Side-chain requirements of a minibinder against a DUF7674 protein

The target is a DUF7674 domain-containing protein from Bacillota.

Target sequence: MTSKELNKQLIYEFPKLKDAYTDEVSWQEGDDTGSHTVYGDVFTPHIRKTIENKDDEEIAKIFSYIENTLNMEDEYADEVISFSVLESIAELLKGEQWTDKFIKDRTKKILIEIG

Starting binder sequence: MARFEKLLAEALADATDEDELRDFYRLLRQYLKAVARGDRKAARRTRWKLLDEAYYIKEKKKKKKKKKKKKQ

Predicted complex (target, then binder):
């Protein structure tokens, strides 16, 4: 997958992130901005806020999206999810055990590897 | 070799352009400086940009391979 495709997928599933995405990419390469940067600066803060608010419904959607993206078995998408999303929130998730029931198999394996 | 470091090493091996190498080393230096001064925000952002630069280098190599193949 290209960065453009992976970024478009995120905003399609989370339209509420459109404004944050636009702000993030407007000073950079626009829609060609790399997905490590976009997911790190846009998606990961949304995940942190969702966990802070204890929003069960949204966190279930977030982890479903993450697992579905990993299920594509695309090397670039896997790297983006692993390095820019899961690595960034792994420590937070350790303190938020209520989230465990939403974390699916491929995501769980990566979080274990992170430690 | 850790997965992050392996990805960076592969990008360096694939780089064929002086501009790519200069940008990669600039981002790497920025990352290491941010880590050394304890600036976690800057370290995360530069790490993400470094990963994106590595992806760009890999994709550019794939495009050169495609162009070479079309001459048959």
């Amino acid at each position: 997958m290209t960065s453009k495709e992976l970024n478009k997928q995120l905003i399609y599933e989370f339209p509420k992130l459109k404004d944050a995405y636009t702000d993030e990419v407007s000073w950079q390469e626009g829609d060609d901005t790399g997905s490590h940067t976009v997911y790190g600066d846009v998606f990961t803060p949304h995940i942190r806020k969702t966990i802070e608010n204890k929003d069960d419904e949204e966190i279930a959607k977030i982890f479903s999206y993450i697992e579905n993206t990993l299920n594509m078995e695309d090397e670039y998408a896997d790297e983006v999810i692993s390095f820019s999303v899961l690595e960034s929130i792994a420590e937070l998730l350790k303190g938020e055990q209520w989230t465990d029931k939403f974390i699916k198999d491929r995501t769980k394996k990566i979080l274990i590897e992170i430690g | 070799m850790a997965r992050f470091e392996k990805l960076l090493a592969e990008a360096l091996a694939d780089a064929t352009d002086e501009d790519e190498l200069r940008d990669f080393y600039r981002l790497l230096r920025q990352y290491l400086k941010a880590v050394a001064r304890g600036d976690r925000k800057a370290a995360r952002r530069t790490r993400w940009k470094l990963l994106d630069e590595a992806y760009y280098i890999k994709e550019k190599k794939k495009k050169k391979k495609k162009k070479k193949k079309k001459k048959q």

All structures and outcomes described here are computational predictions, and none has been tested experimentally.

The first variant mutates Asp52 to Gly in the binder's third helix. The aspartate lies against target Gly34 and His36 and hydrogen-bonds to Thr37 and the backbone of His36 and Thr37. Predicted binding is essentially unchanged, and the starting design remains the parent. Glycine only grazes His36, while binder Trp48 gains a hydrogen bond to target Ser84. Aspartate's bonds may do little more than repay the cost of placing a negative charge against an acidic target.

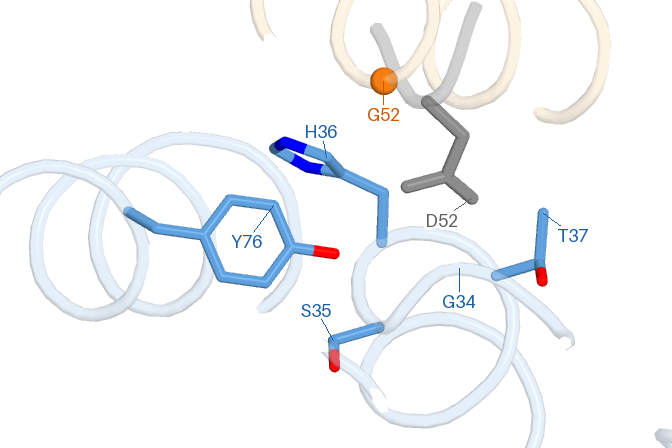
Asp52 to Gly near target Gly34, His36 and Thr37, with the old side chain in gray, the new residue in orange and target residues in blue. Dashes in these pictures mark polar contacts in a single prediction; the text follows the consensus of the predictions, so the two can differ.

The next variant combines Phe4 to Leu, in the first helix, with Arg47 to Asn, in the third. Phe4 rests on target Phe83, and Arg47 forms a salt bridge with target Glu87. The pair is predicted to impair binding and is discarded. The binder can no longer be placed reliably, so the loss of an aromatic ring, of a charge, or of both could be responsible.

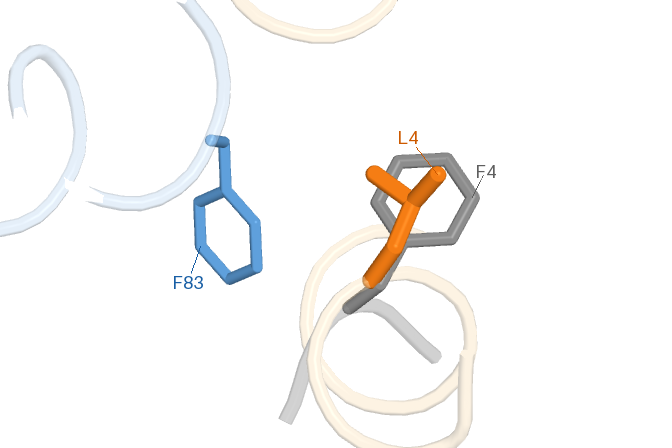
Phe4 to Leu beside target Phe83.

Phe4 to Leu is then paired with Arg3 to Tyr. Both original residues touch target Phe83, and Arg3 also forms a salt bridge with target Asp78. This variant is a poorer predicted binder than the parent, and its position on the target is uncertain. Tyrosine cannot supply the salt bridge, but the shared leucine could equally explain this result and the previous one.

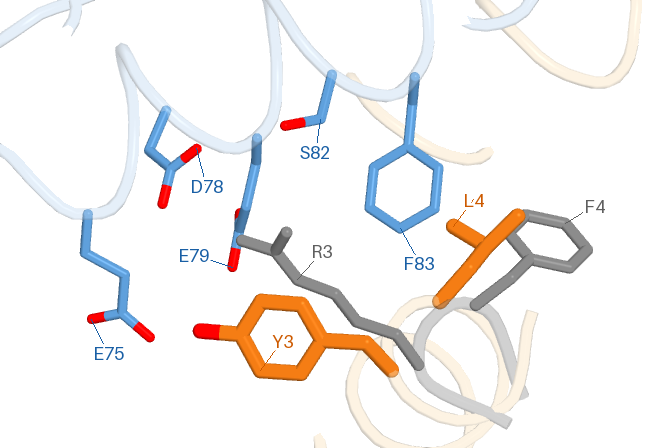
Arg3 to Tyr and Phe4 to Leu, laid onto the parent's pose near target Asp78, Glu79 and Phe83.

Binder Leu51, which sits in the third helix against target His36 and Phe83, is mutated to Val. The mutation is computed to be unfavorable and yields no dependable binding geometry. Valine is shorter and less suited to a helix, so it may fail to reach both target rings.

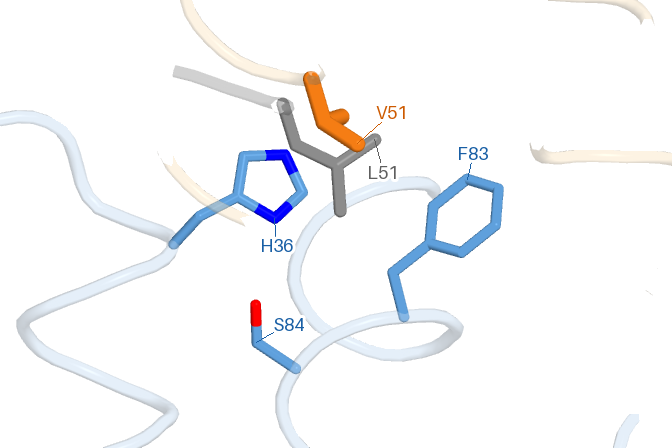
Leu51 to Val near target His36, Phe83 and Ser84.

Another variant changes Asp52 to Trp, replacing the binder's hydrogen bonds around target His36 and Thr37 with a large ring system. This is predicted to destabilize the complex, and no clear docking arrangement emerges. Since glycine is tolerated here, crowding against the target backbone is a likelier cause than the missing bonds.

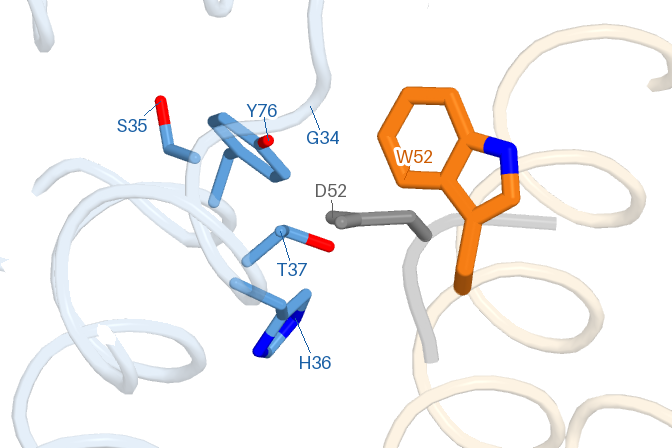
Asp52 to Trp beside target Gly34, His36 and Thr37.

One helical turn along, binder Tyr55 contacts target Tyr76 and hydrogen-bonds to the backbone of target Met1. Mutating Tyr55 to Leu gives a poorer predicted binder whose placement is unresolved. Leucine keeps some hydrophobic surface but lacks the ring and the hydroxyl, either of which may matter.

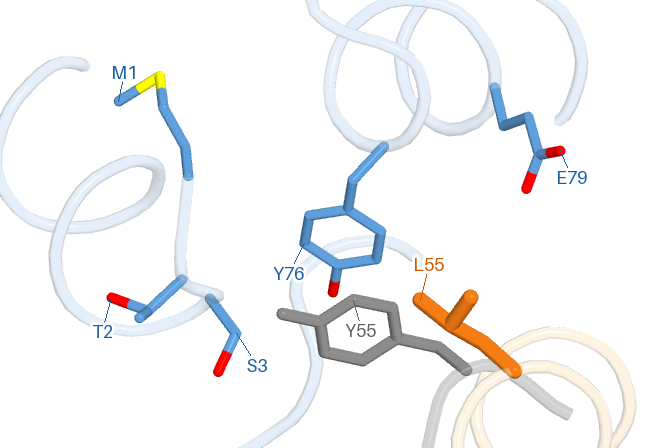
Tyr55 to Leu near target Met1, Ser3 and Tyr76.

Leu51 to Phe and Tyr55 to Arg together alter the binder's contacts with target His36 and Phe83 and with target Met1 and Tyr76, respectively. The combination is computed to be unfavorable, so the starting design is still the parent. With the bound geometry in doubt, crowding at position 51 cannot be distinguished from the loss of tyrosine at 55.

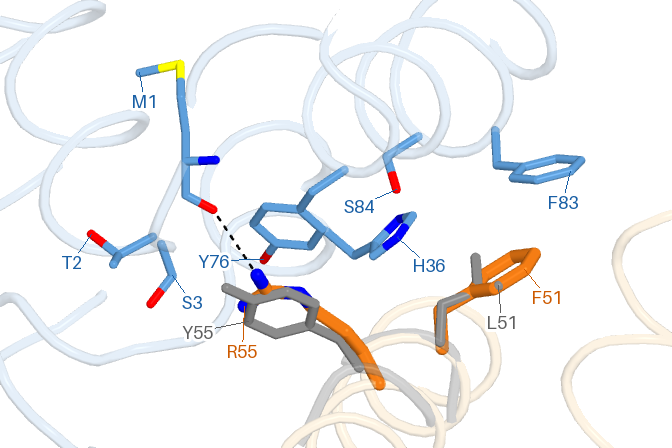
Leu51 to Phe and Tyr55 to Arg near target His36, Tyr76 and Phe83.

In the first helix, binder Leu7 lies against target Glu79, and the next variant mutates it to Arg. The mutation is predicted to improve binding, and this variant becomes the parent. Arg7 forms a salt bridge with Glu79 and reaches target Phe83, while binder Arg3 and Arg44 gain salt bridges with target Glu87 and Asp41. Arginine probably suits the site because its tip complements the carboxylate while its long stem still offers nonpolar contact.

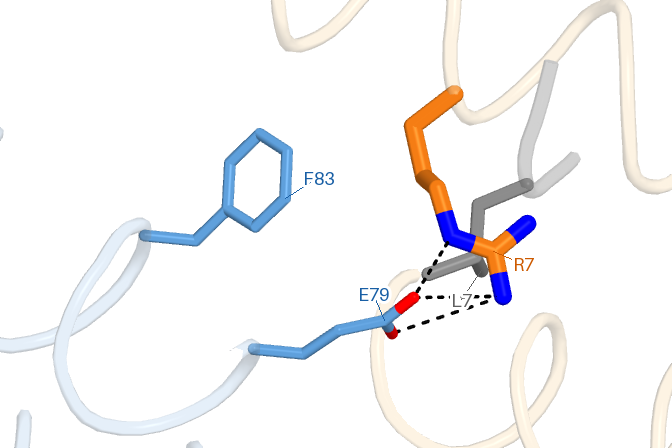
Leu7 to Arg beside target Glu79 and Phe83.

Asp52 to Asn follows. In the current parent, the aspartate touches target Gly34 and His36 and hydrogen-bonds to target Tyr76. The variant is a better predicted binder and is carried forward. The binder shifts on the target, and Asn52 hydrogen-bonds to Thr37 and the backbone of Gly34 and His36. An amide has nearly the shape of a carboxylate but is neutral and can donate as well as accept hydrogen bonds, which plausibly suits this stretch of backbone.

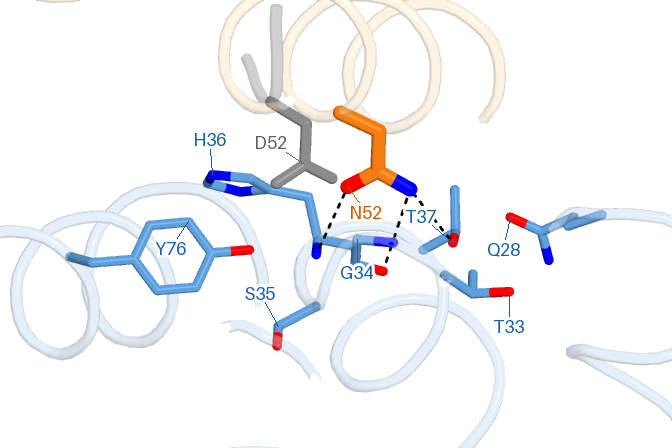
Asp52 to Asn among target Gly34, His36, Thr37 and Tyr76.

Two adjacent binder residues are changed next, Tyr55 to Trp and Tyr56 to Arg. Tyr55 now touches target Ser3 and Tyr76 and bonds to the Ser3 backbone, while Tyr56 touches target Glu29 and Gly34 and bonds to the Gly34 backbone. The double mutation is predicted to impair binding and is not kept. Trp55 contacts target Glu75, Tyr76 and Glu79, and Arg56 forms a salt bridge with Glu29, but both backbone hydrogen bonds disappear. The new contacts apparently do not compensate, although neither mutation can be blamed individually.

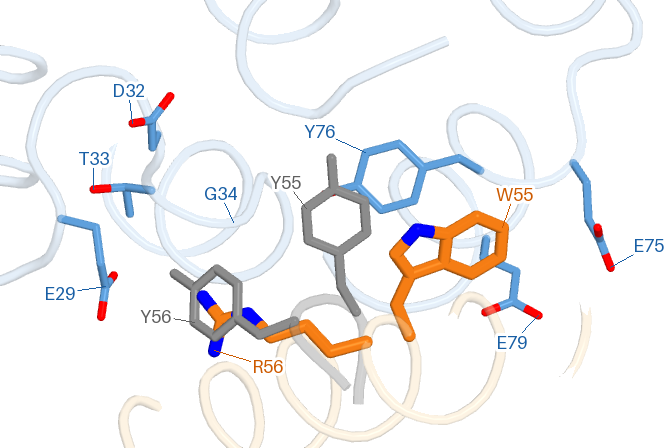
Tyr55 to Trp and Tyr56 to Arg near target Glu29, Gly34, Glu75, Tyr76 and Glu79.

Mutating Asn52 to Tyr replaces the amide that bonds to target Gly34, His36 and Thr37. The result is a much poorer predicted binder with no trustworthy bound position. As with tryptophan, the ring is probably too large for a site so close to the target's main chain.

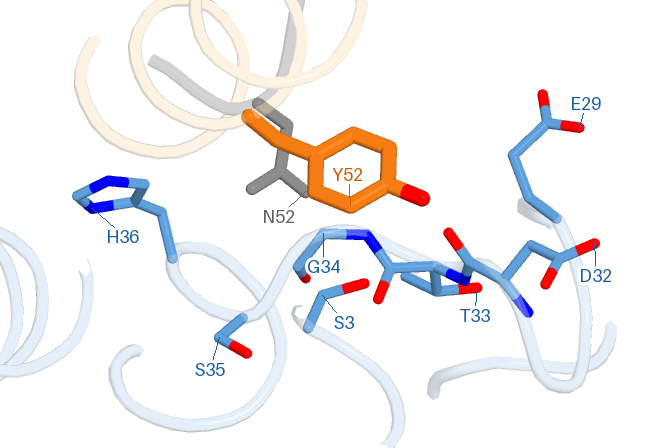
Asn52 to Tyr, laid onto the parent's pose near target Thr33, Gly34 and His36.

Arg47 to Lys, at the salt bridge with target Glu87, is combined with Asn52 to Asp, at the hydrogen bonds to target Gly34, His36 and Thr37. Together they are predicted to destabilize the complex strongly, and the parent is retained. Lys47 keeps the salt bridge and touches target Phe83. Asp52 still bonds to His36 and Thr37 but not to the Gly34 backbone, and binder Tyr55 loses its bond to the backbone of target Ser3. The aspartate is the likelier cause, although this variant does not separate the two.

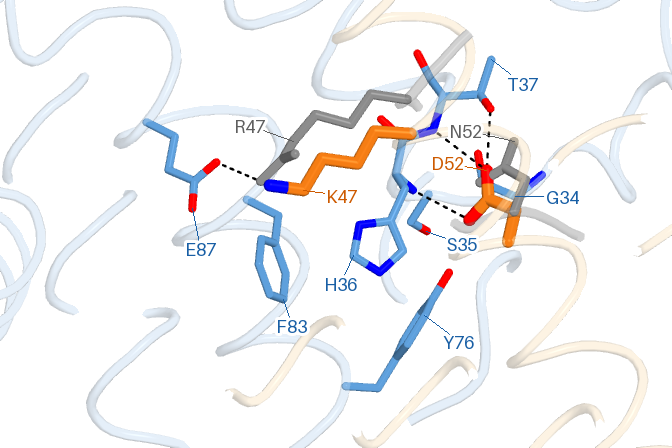
Arg47 to Lys and Asn52 to Asp near target Gly34, His36, Thr37, Phe83 and Glu87.

Asn52 to Asp, at the same hydrogen-bonding site, is also tried with Arg3 to His. In the parent, Arg3 forms a salt bridge with target Asp78, hydrogen-bonds to target Ser82 and leans on target Phe83. This pair is computed to be highly unfavorable and leaves the binding mode undetermined. Histidine is shorter than arginine and mostly uncharged, which may add to any penalty from the aspartate.

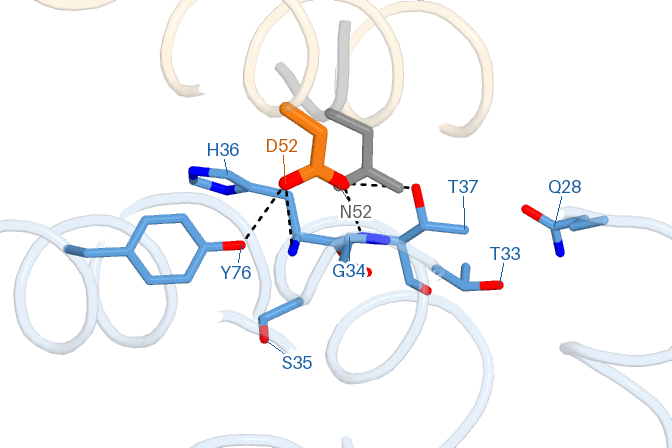
Asn52 to Asp beside target Gly34, His36 and Thr37.

The following variant carries Glu10 to Lys and Trp48 to Phe. Binder Glu10 makes no persistent contact with the target, whereas Trp48 lies against target His36, Thr37, Gly40, Asp41 and Ser84. The pair is predicted to stabilize the complex, and both mutations enter the parent. Phe48 touches the same residues as tryptophan, Lys10 also makes no lasting contact, and binder Arg7 regains contact with target Phe83. The contacts do not clearly explain the gain. The smaller ring may fit more easily, or the added positive charge may complement the acidic target from a distance.

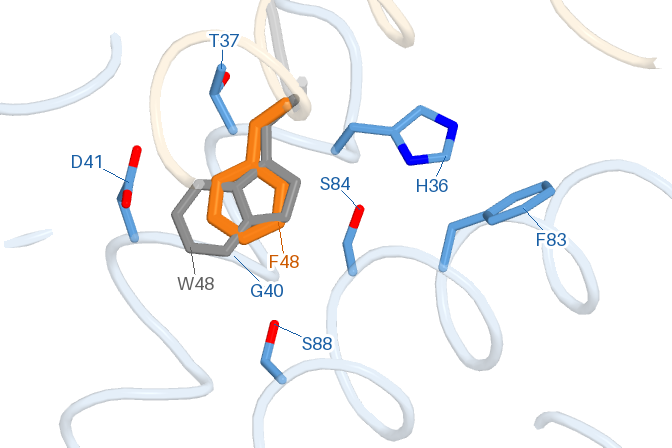
Trp48 to Phe among target His36, Thr37, Gly40, Asp41 and Ser84.

Asn52 to Asp is now made alone, with the parent's asparagine still bonded to target Gly34, His36 and Thr37. It is predicted to impair binding, so asparagine stays. The binder shifts, and Asp52 touches His36 and bonds to target Tyr76 instead of the backbone. This supports a preference for the neutral amide and suggests that aspartate contributed to the losses in both double mutants.

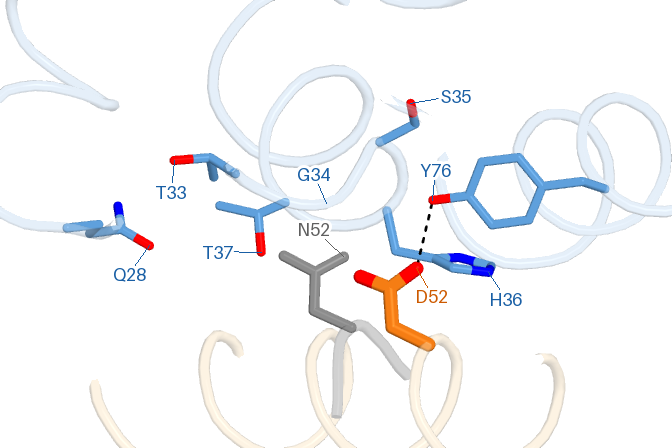
Asn52 to Asp near target Gly34, His36, Thr37 and Tyr76.

Arg47 to Lys is likewise made alone, changing the binder's partner for target Glu87. The mutation is computed to be about neutral, and the parent keeps arginine. Lysine preserves the salt bridge, so either positive side chain seems adequate, and lysine is unlikely to have driven the earlier loss alongside Asp52.

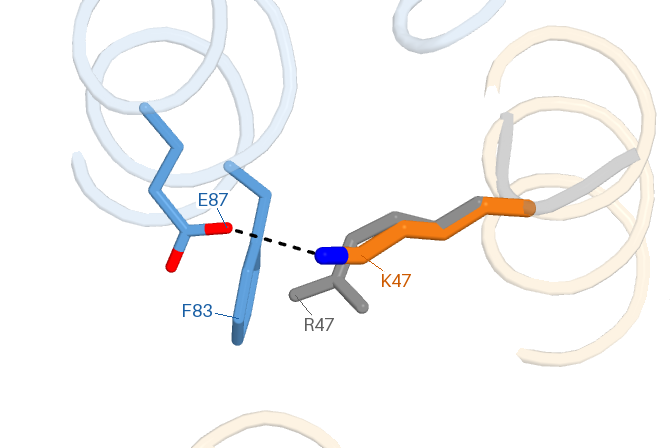
Arg47 to Lys beside target Phe83 and Glu87.

Binder Phe48, which covers target His36, Thr37, Gly40, Asp41 and Ser84, is mutated to Thr. The variant is a far poorer predicted binder and is set aside. Threonine reaches only His36 and Thr37, and binder Asn52 loses its bond to the backbone of target Gly34. Glycine at target position 40 probably leaves a hollow that either aromatic residue can fill but threonine cannot.

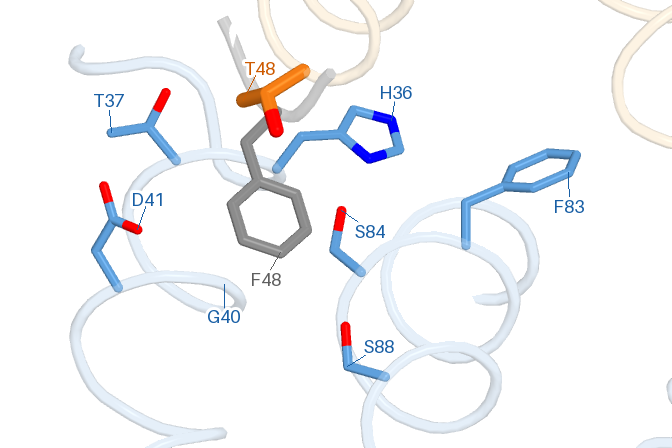
Phe48 to Thr among target His36, Thr37, Gly40, Asp41 and Ser84.

The best design overall carries Leu7 to Arg, Glu10 to Lys, Trp48 to Phe and Asp52 to Asn. It is a far better predicted binder than the starting design, and its interface is modelled with confidence.

Final binder sequence: MARFEKRLAKALADATDEDELRDFYRLLRQYLKAVARGDRKAARRTRFKLLNEAYYIKEKKKKKKKKKKKKQ

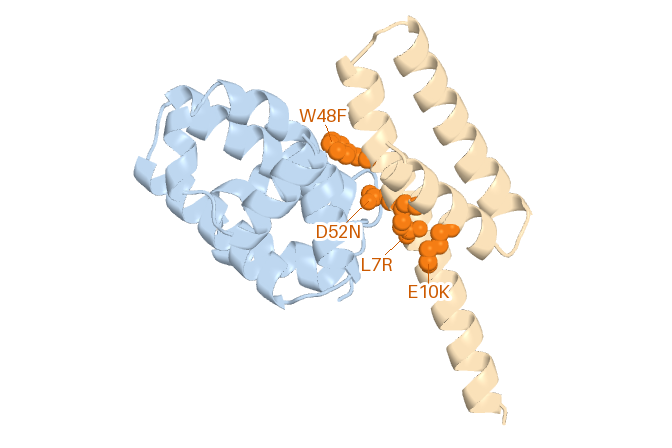
The whole final complex, with the target in pale blue, the binder in pale orange and the side chains that differ from the start as orange spheres.

The predictions favor a binder whose third helix covers the target surface around His36, Gly40 and Phe83. Binder position 48 calls for an aromatic ring, with phenylalanine at least compatible with the best result, and position 51 favors leucine over valine. Position 52 prefers asparagine, a compact neutral residue that bonds to target Thr37 and the Gly34 and His36 backbone. Tyrosine is favored at 55, against target Ser3 and Tyr76, and is worth keeping at 56, against target Glu29 and Gly34, although that position is changed only in a pair.

Around this center, the predictions favor positive charges facing target carboxylates: arginine at 7 for Glu79, and arginine or lysine at 47 for Glu87. Binder Arg3 and Phe4 help cover target Phe83 and are best retained, though neither is tested alone. The changes to avoid are a small side chain at 48, valine at 51, aspartate or a bulky ring at 52, and replacements of Tyr55 that give up its hydrogen bond to the target backbone.